Engineer: The target is 7,8-dihydroneopterin aldolase, a folate biosynthesis enzyme, from a flowering plant. Its sequence is: MDDEEIVKGDKLILRGLMFHGFHGVKPEERKLGQKFLVEVDAWLDLRAAGKSDNLVDSVSYTDIYRRIVKDIMEGPPQNLLESVAHLIASTTLTKFPQISAVRVKVGKPHVSVPGPVDYLGVEILRKRSDVQQ

The starting nanobody, numbered sequentially rather than by an antibody scheme, is: QVQLQESGGGLVQAGGSLRLSCAASGSSVSTYFVGWYRQAPGKQRELVAVIYGGATSYADSVKGRFTISRDNAKNTVYLQMDSLRPEDTAVYYCNADLLGDGGPEYWGQGTQVTVSS

Co-folded model of the target and the binder:
């Protein structure tokens, strides 16, 4: 399945998630920390939940936020944003079998660069592996 | 309240097998997300397997090698670990997580798995 097919379906949207964290390889990043911005898209079929009005037919984006994103962003530090984003995506896919793909964006809004740059980061897309049926 | 007790860890040769058990007491965990996490030295905890209702899910790193299962009568969740590799060496933790806002989350104390070459 190519990336265009993945992004065409129903999804949960998490935007504007802000955390203080200690991710990075530099000693000052590990000791002082910095702010991180996170976005998550989680694809799953929302038709059943839309008809039933029951959370059991969906996935709570509050659980993704509280149990996955917050725990990882405020938890033990990782060296690379790529690793942070991957851990968020892989944990989401593993914990919630109903989710078929996850897009994670993690950035540093306070990067020390000249000019009007206010955001540098990574964005990844991970889909559920289908090696067993 | 729920208490979780892991057992079944130990030292095993690469290619070997272990079965971990997570015995829950206090209340049934049949309505909980029950998962196995692992944490190697210097790394963050990684969710490797979860069971919820009749559904199971695995991290890519363990697919085809690990199997999670549940015995509701014993209020126990198992992790069968086959074809073990040195990189599977970690402390393995059982986690029970009730879904929804305000739902409680419980952790066991962990069991060490060491895979030697």
């Amino acid at each position: 399945m190519d990336d265009e097919e993945i992004v065409k379906g129903d999804k949960l949207i998490l935007r504007g998630l802000m955390f203080h964290g200690f991710h990075g390889v530099k000693p000052e990043e590990r000791k002082l920390g910095q702010k991180f911005l996170v976005e998550v898209d989680a694809w799953l079929d929302l038709r059943a939940a839309g008809k039933s009005d029951n959370l059991v037919d969906s996935v709570s984006y509050t659980d993704i936020y509280r149990r996955i994103v917050k725990d990882i962003m405020e938890g033990p530090p990782q060296n690379l944003l790529e690793s942070v984003a991957h851990l968020i995506a892989s944990t989401t896919l593993t914990k919630f079998p109903q989710i078929s793909a996850v897009r994670v964006k993690v950035g540093k809004p306070h990067v020390s660069v000249p000019g009007p740059v206010d955001y540098l980061g990574v964005e990844i897309l991970r889909k559920r592996s289908d090696v067993q049926q | 309240q729920v208490q979780l007790q892991e057992s079944g860890g130990g030292l095993v040769q690469a290619g070997g097998s272990l079965r971990l058990s997570c015995a829950a007491s206090g209340s049934s965990v049949s309505t909980y997300f029950v998962g196995w996490y692992r944490q190697a030295p210097g790394k963050q905890r990684e969710l490797v397997a979860v069971i919820y209702g009749g559904a199971t899910s695995y991290a890519d790193s363990v697919k085809g090698r690990f199997t999670i299962s549940r015995d509701n009568a014993k209020n126990t969740v198992y992790l069968q670990m086959d074809s073990l590799r040195p990189e599977d060496t970690a402390v393995y933790y059982c986690n029970a997580d009730l879904l929804g806002d305000g739902g409680p989350e419980y952790w066991g104390q962990g069991t060490q798995v060491t895979v030697s070459s």

Where is the site?

Analyst: It is mostly helical, spanning target D63, R67, D71 and L87 to K95, with loop residues such as P76, F96 and P97 alongside. All structures and outcomes here are computed, so they are plausible but unmeasured.

Engineer: What do the binder mutations Y58W and G100T do?

Analyst: They are predicted to weaken binding greatly. Y58 in CDR2 only grazes target T94, while the backbone of G100 in CDR3 hydrogen-bonds to target D63 and R66. The variant has no reliable pose. Threonine may restrict a backbone that needs glycine's freedom, though tryptophan could also be responsible.

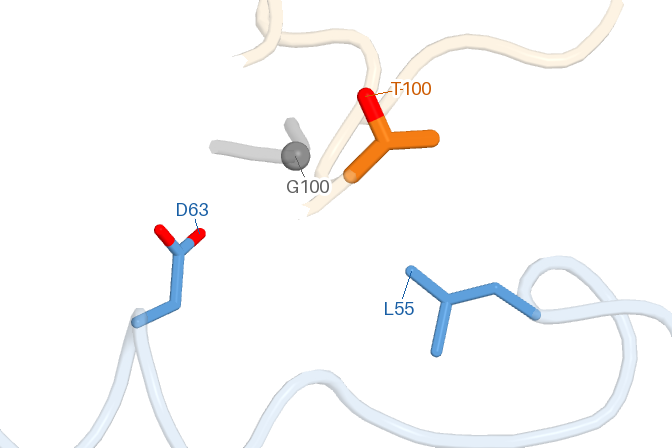
G100T beside target L55 and D63, with the old side chain gray, the new one orange and target residues blue. These views use one predicted model apiece and draw its polar contacts as dashes; the text follows the consensus of the predictions, so the two can differ.

Engineer: And S57D with L98R?

Analyst: Predicted binding weakens sharply, and the model cannot place the nanobody with confidence. S57 in CDR2 hydrogen-bonds to the target's T94 backbone and rests against P97, a spot that may not suit a charge. L98 in CDR3 brushes target R67, which an arginine could repel.

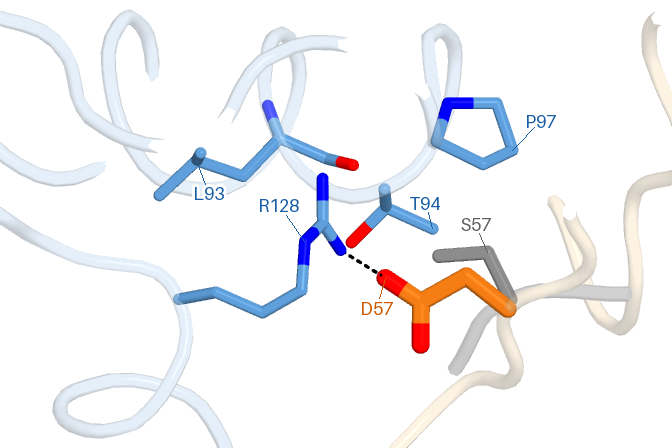
S57D with target L93, T94, P97 and R128.

Engineer: What about F33P and G103Y?

Analyst: This pair is expected to weaken binding severely. F33 in CDR1 lies against target F96, and the G103 backbone in CDR3 hydrogen-bonds to target R67. No dependable complex emerges. Both proline and tyrosine could distort the local backbone.

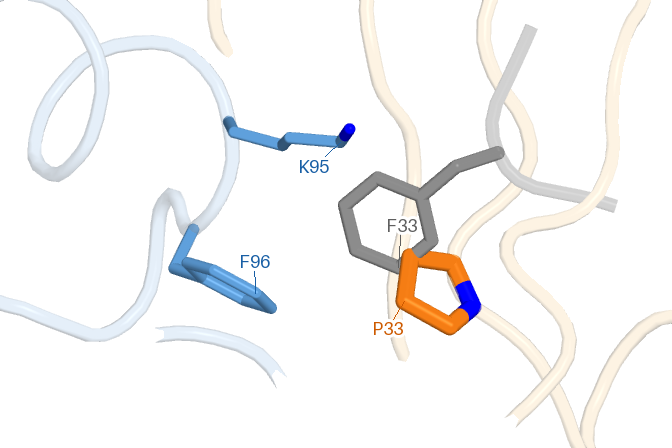
F33P with target K95 and F96.

Engineer: How do G102D and E105L fare in CDR3?

Analyst: They are predicted to strengthen binding, and the variant becomes the running best. E105 both packs against target R67 and forms a salt bridge with it; leucine keeps only the packing, which may suit arginine's hydrocarbon stem. Position 102 goes from skimming target R66 to no steady contact. An unfavorable approach between binder D101 and target D63 also disappears, so the gain may be partly indirect.

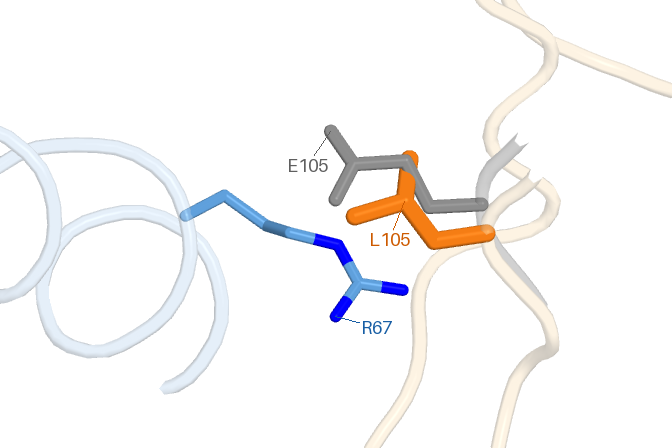
E105L with target R67.

Engineer: On that background, what about F33Q, D101G and D102G?

Analyst: These are predicted to strengthen binding further, giving a new running best. Q33 trades phenylalanine's packing on target F96 for hydrogen bonds to K95, including its backbone. D101 only grazes target T62 and R66, whereas G101 makes a backbone hydrogen bond to D63. Position 102, glycine again, still has no steady partner.

Binder L99 loses its packing on target D63 and F96, and G100 loses its bond to R66. The new hydrogen bonds plausibly outweigh that, but no mutation can be credited alone.

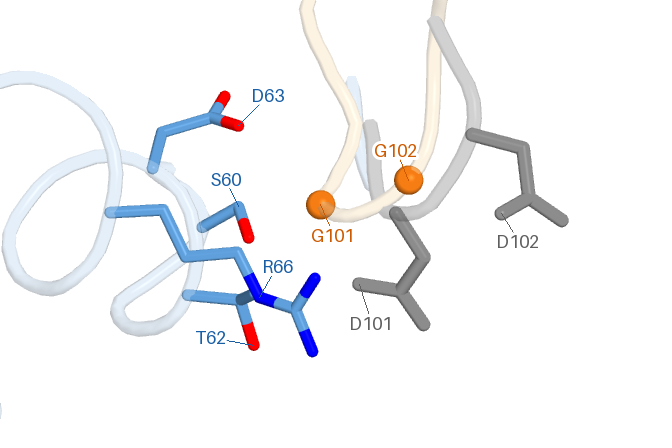
D101G and D102G with target S60, T62, D63 and R66.

Engineer: What happens with S57R and G100N?

Analyst: They are predicted to weaken binding drastically, leaving no trustworthy pose. Arginine may be too large for serine's place beside target T94 and P97, and asparagine may disturb the G100 backbone bond to target D63.

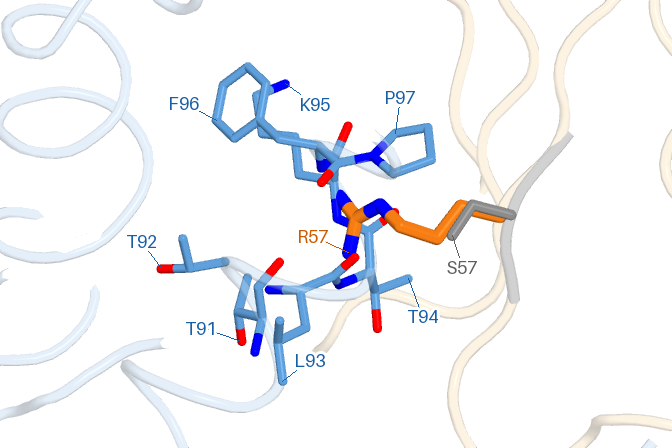
S57R laid onto the earlier design's pose, with target residues including T94, K95 and P97.

Engineer: And A59Y with G101N?

Analyst: Predicted binding is essentially unchanged, so the running best stays. In CDR2, alanine's light touch on target T94 gives way to tyrosine packing on S90. However, N101 lacks glycine's bond to target D63 and merely skims that area, and binder R45 loses a salt bridge to target D71. Gains and losses may cancel.

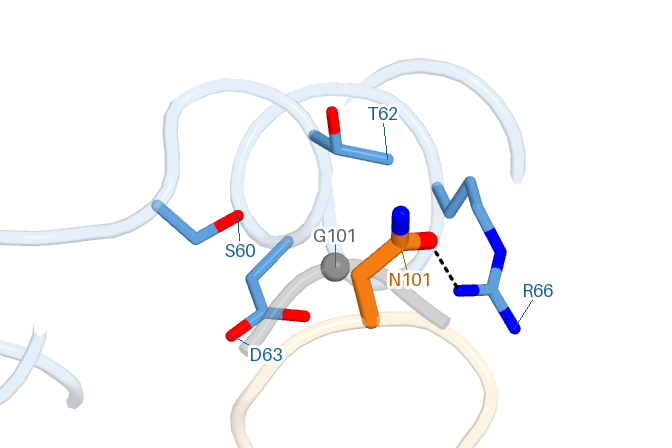
G101N with target S60, T62, D63 and R66.

Engineer: What do Q33Y and L105Q do?

Analyst: The pair is predicted to weaken binding greatly, with no convincing docked arrangement. Tyrosine may be unable to reproduce the Q33 hydrogen bonds to target K95, while glutamine puts a polar group where leucine packs against target R67.

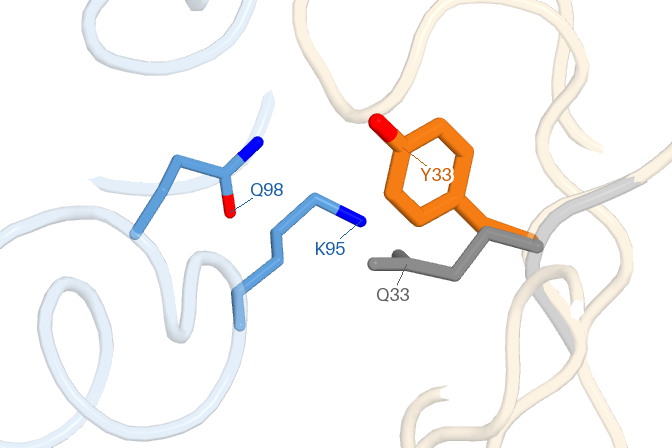
Q33Y laid onto the earlier design's pose, with target K95 and Q98.

Engineer: How about S57Q and L99R?

Analyst: Expected binding is much weaker, and the pose is uncertain. Glutamine can hydrogen-bond, but may be too long to reach the target's T94 backbone as serine does. L99 in CDR3 lightly touches target D63, K95 and F96, so arginine could bring a positive charge near that lysine.

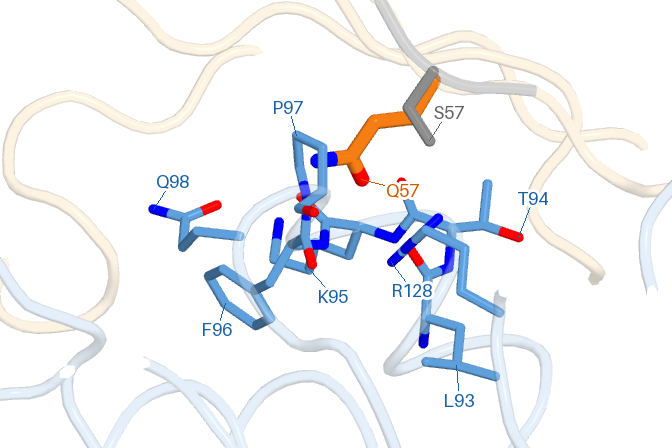
S57Q laid onto the earlier design's pose, with target residues including T94, P97 and R128.

Engineer: What about D97E with L105E?

Analyst: These are predicted to weaken binding. In CDR3, E97 keeps aspartate's salt bridges to target R67 and K95, along with its unfavorable closeness to D63. E105 adds a salt bridge to R67 and retains the packing. Elsewhere, binder D60 gains a hydrogen bond to target S129, while binder R45 loses target D71. The contacts do not clearly explain the decline, but an extra salt bridge is no guarantee of improvement.

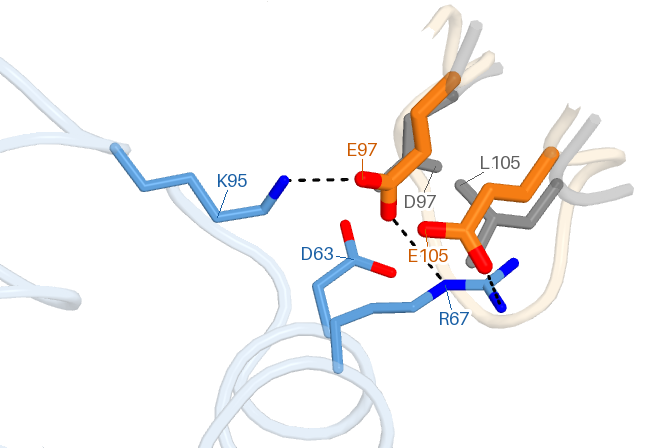
D97E and L105E with target D63, R67 and K95.

Engineer: And D97E together with G100L and L105F?

Analyst: That combination is predicted to weaken binding severely. D97E keeps a pose in the previous variant, but this one has none that is credible. Suspicion therefore falls on leucine disrupting the G100 bond to target D63, or phenylalanine crowding target R67.

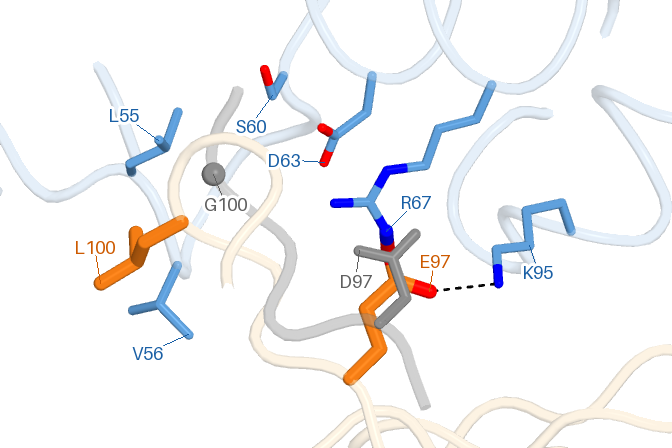
D97E and G100L with target residues including D63, R67 and K95.

Engineer: What comes of V29I and A59H?

Analyst: They are predicted to strengthen binding and are carried forward as the running best. Neither residue at CDR1 position 29 has a steady target contact. H59 grazes target S90 as well as the T94 that alanine touches, and binder L99 regains packing on target D63. Such small changes explain the gain only in part.

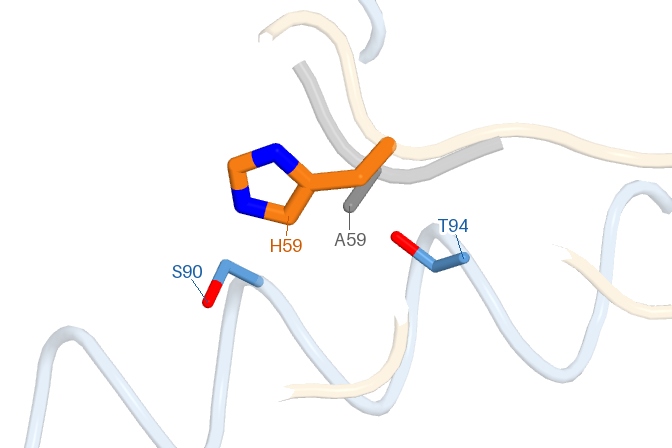
A59H with target S90 and T94.

Engineer: How do Y58T and G102L compare?

Analyst: They are expected to weaken binding a great deal, and the nanobody finds no secure placement. Y58 only brushes target T94, and G102 brushes target T62, D63 and R67, so lost contacts explain little. Position 102 tolerates aspartate earlier, so glycine is not essential there. Leucine might reshape the loop, or Y58 might support the nanobody's own structure.

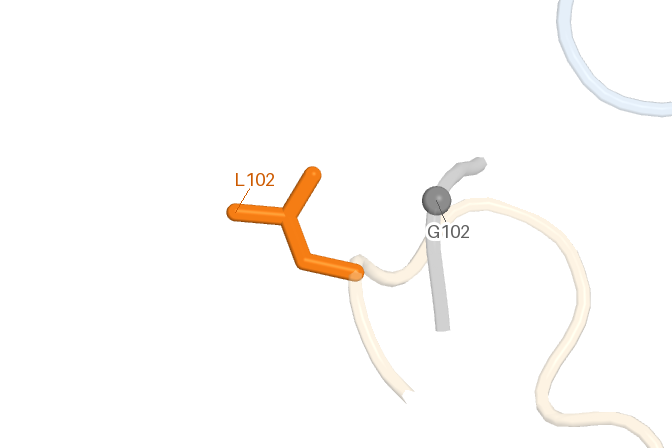
G102L, with no target residue close enough to be drawn.

Engineer: What about Q33L and T56I?

Analyst: Predicted binding weakens sharply. L33 packs against target K95 but cannot make glutamine's side-chain hydrogen bonds. Position 56 in CDR2 has no steady contact before or after, and binder Q44 loses packing on target Q78. The missing bonds to K95 are the likeliest cause, though the mutation is not isolated.

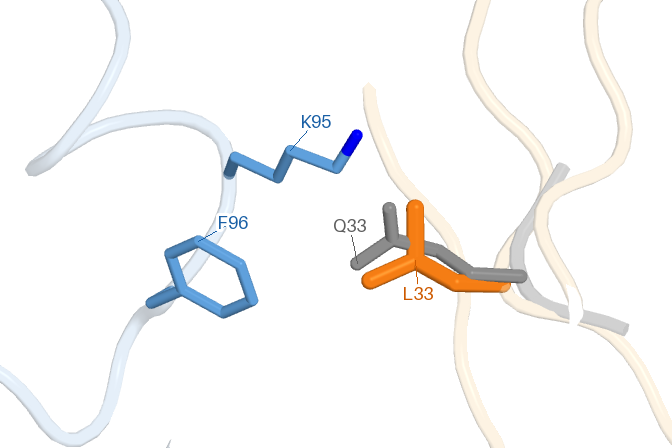
Q33L with target K95 and F96.

Engineer: And S57D with G103L?

Analyst: This variant is predicted to weaken binding heavily and yields no reliable complex. Aspartate replaces the serine hydroxyl beside target T94 with a charge that backbone carbonyls could repel. Leucine may upset the G103 backbone bond to target R67.

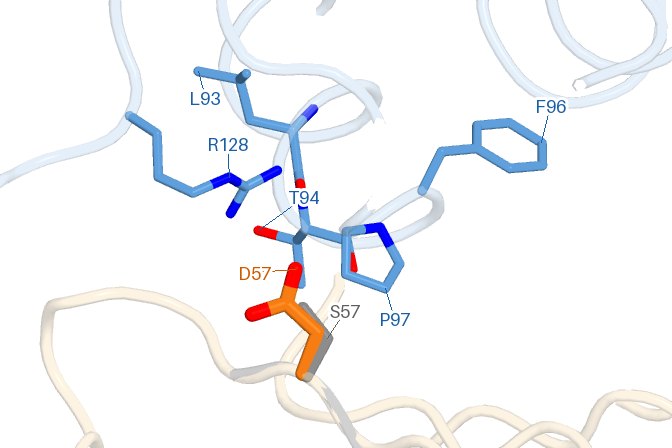
S57D laid onto the earlier design's pose, with target residues including T94, P97 and R128.

Engineer: What do V50I and L105M do?

Analyst: They are predicted to weaken binding. V50 in CDR2 packs against target K95, whereas isoleucine only skims T94, K95 and P97. M105 still lies against target R67, but binder Q44 loses its contact with target Q78. Even conservative replacements seem able to loosen the fit.

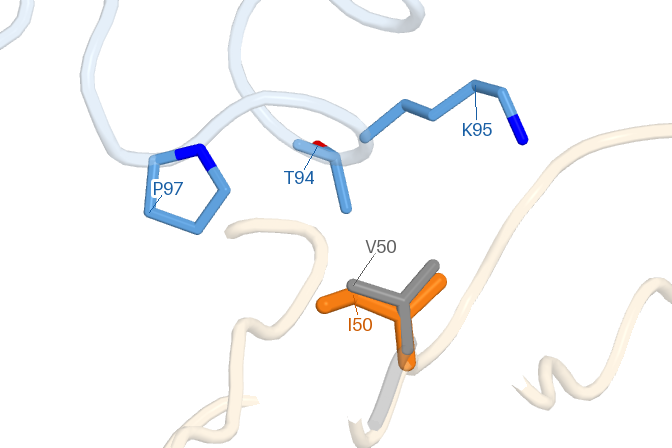
V50I with target T94, K95 and P97.

Engineer: Which design is best overall?

Analyst: The one carrying V29I, F33Q, A59H, D101G and E105L. It has a confidently modelled interface and is predicted to bind far more strongly than the start. Its sequence is: QVQLQESGGGLVQAGGSLRLSCAASGSSISTYQVGWYRQAPGKQRELVAVIYGGATSYHDSVKGRFTISRDNAKNTVYLQMDSLRPEDTAVYYCNADLLGGGGPLYWGQGTQVTVSS

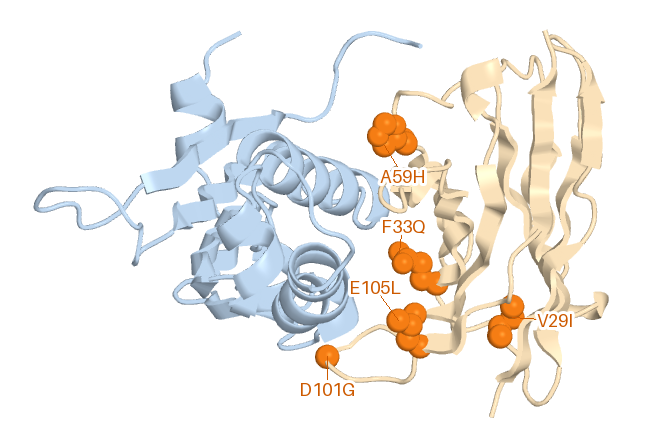
The whole final complex, with the target pale blue, the binder pale orange and side chains that differ from the start as orange spheres.

Engineer: What does this target want from a binder?

Analyst: Around target K95, the predictions favor a hydrogen-bonding glutamine at binder position 33 and snug hydrophobic packing from L47 and V50. They favor a small serine at 57 against target T94 and P97. In CDR3, they favor D97 bridging target R67 and K95, leucines at 99 and 105 packing on target D63 and R67, and glycines at 100, 101 and 103 whose backbones bond to those same two residues. The framework contributes too, with Q44 against target P76, Q78 and L87, and R45 paired with target D71.

The predictions argue against larger or charged residues at 57, side chains at 100 or 103, and replacing Q33 or L105. Because the mutations come in combinations, those cautions are inferences from recurring patterns.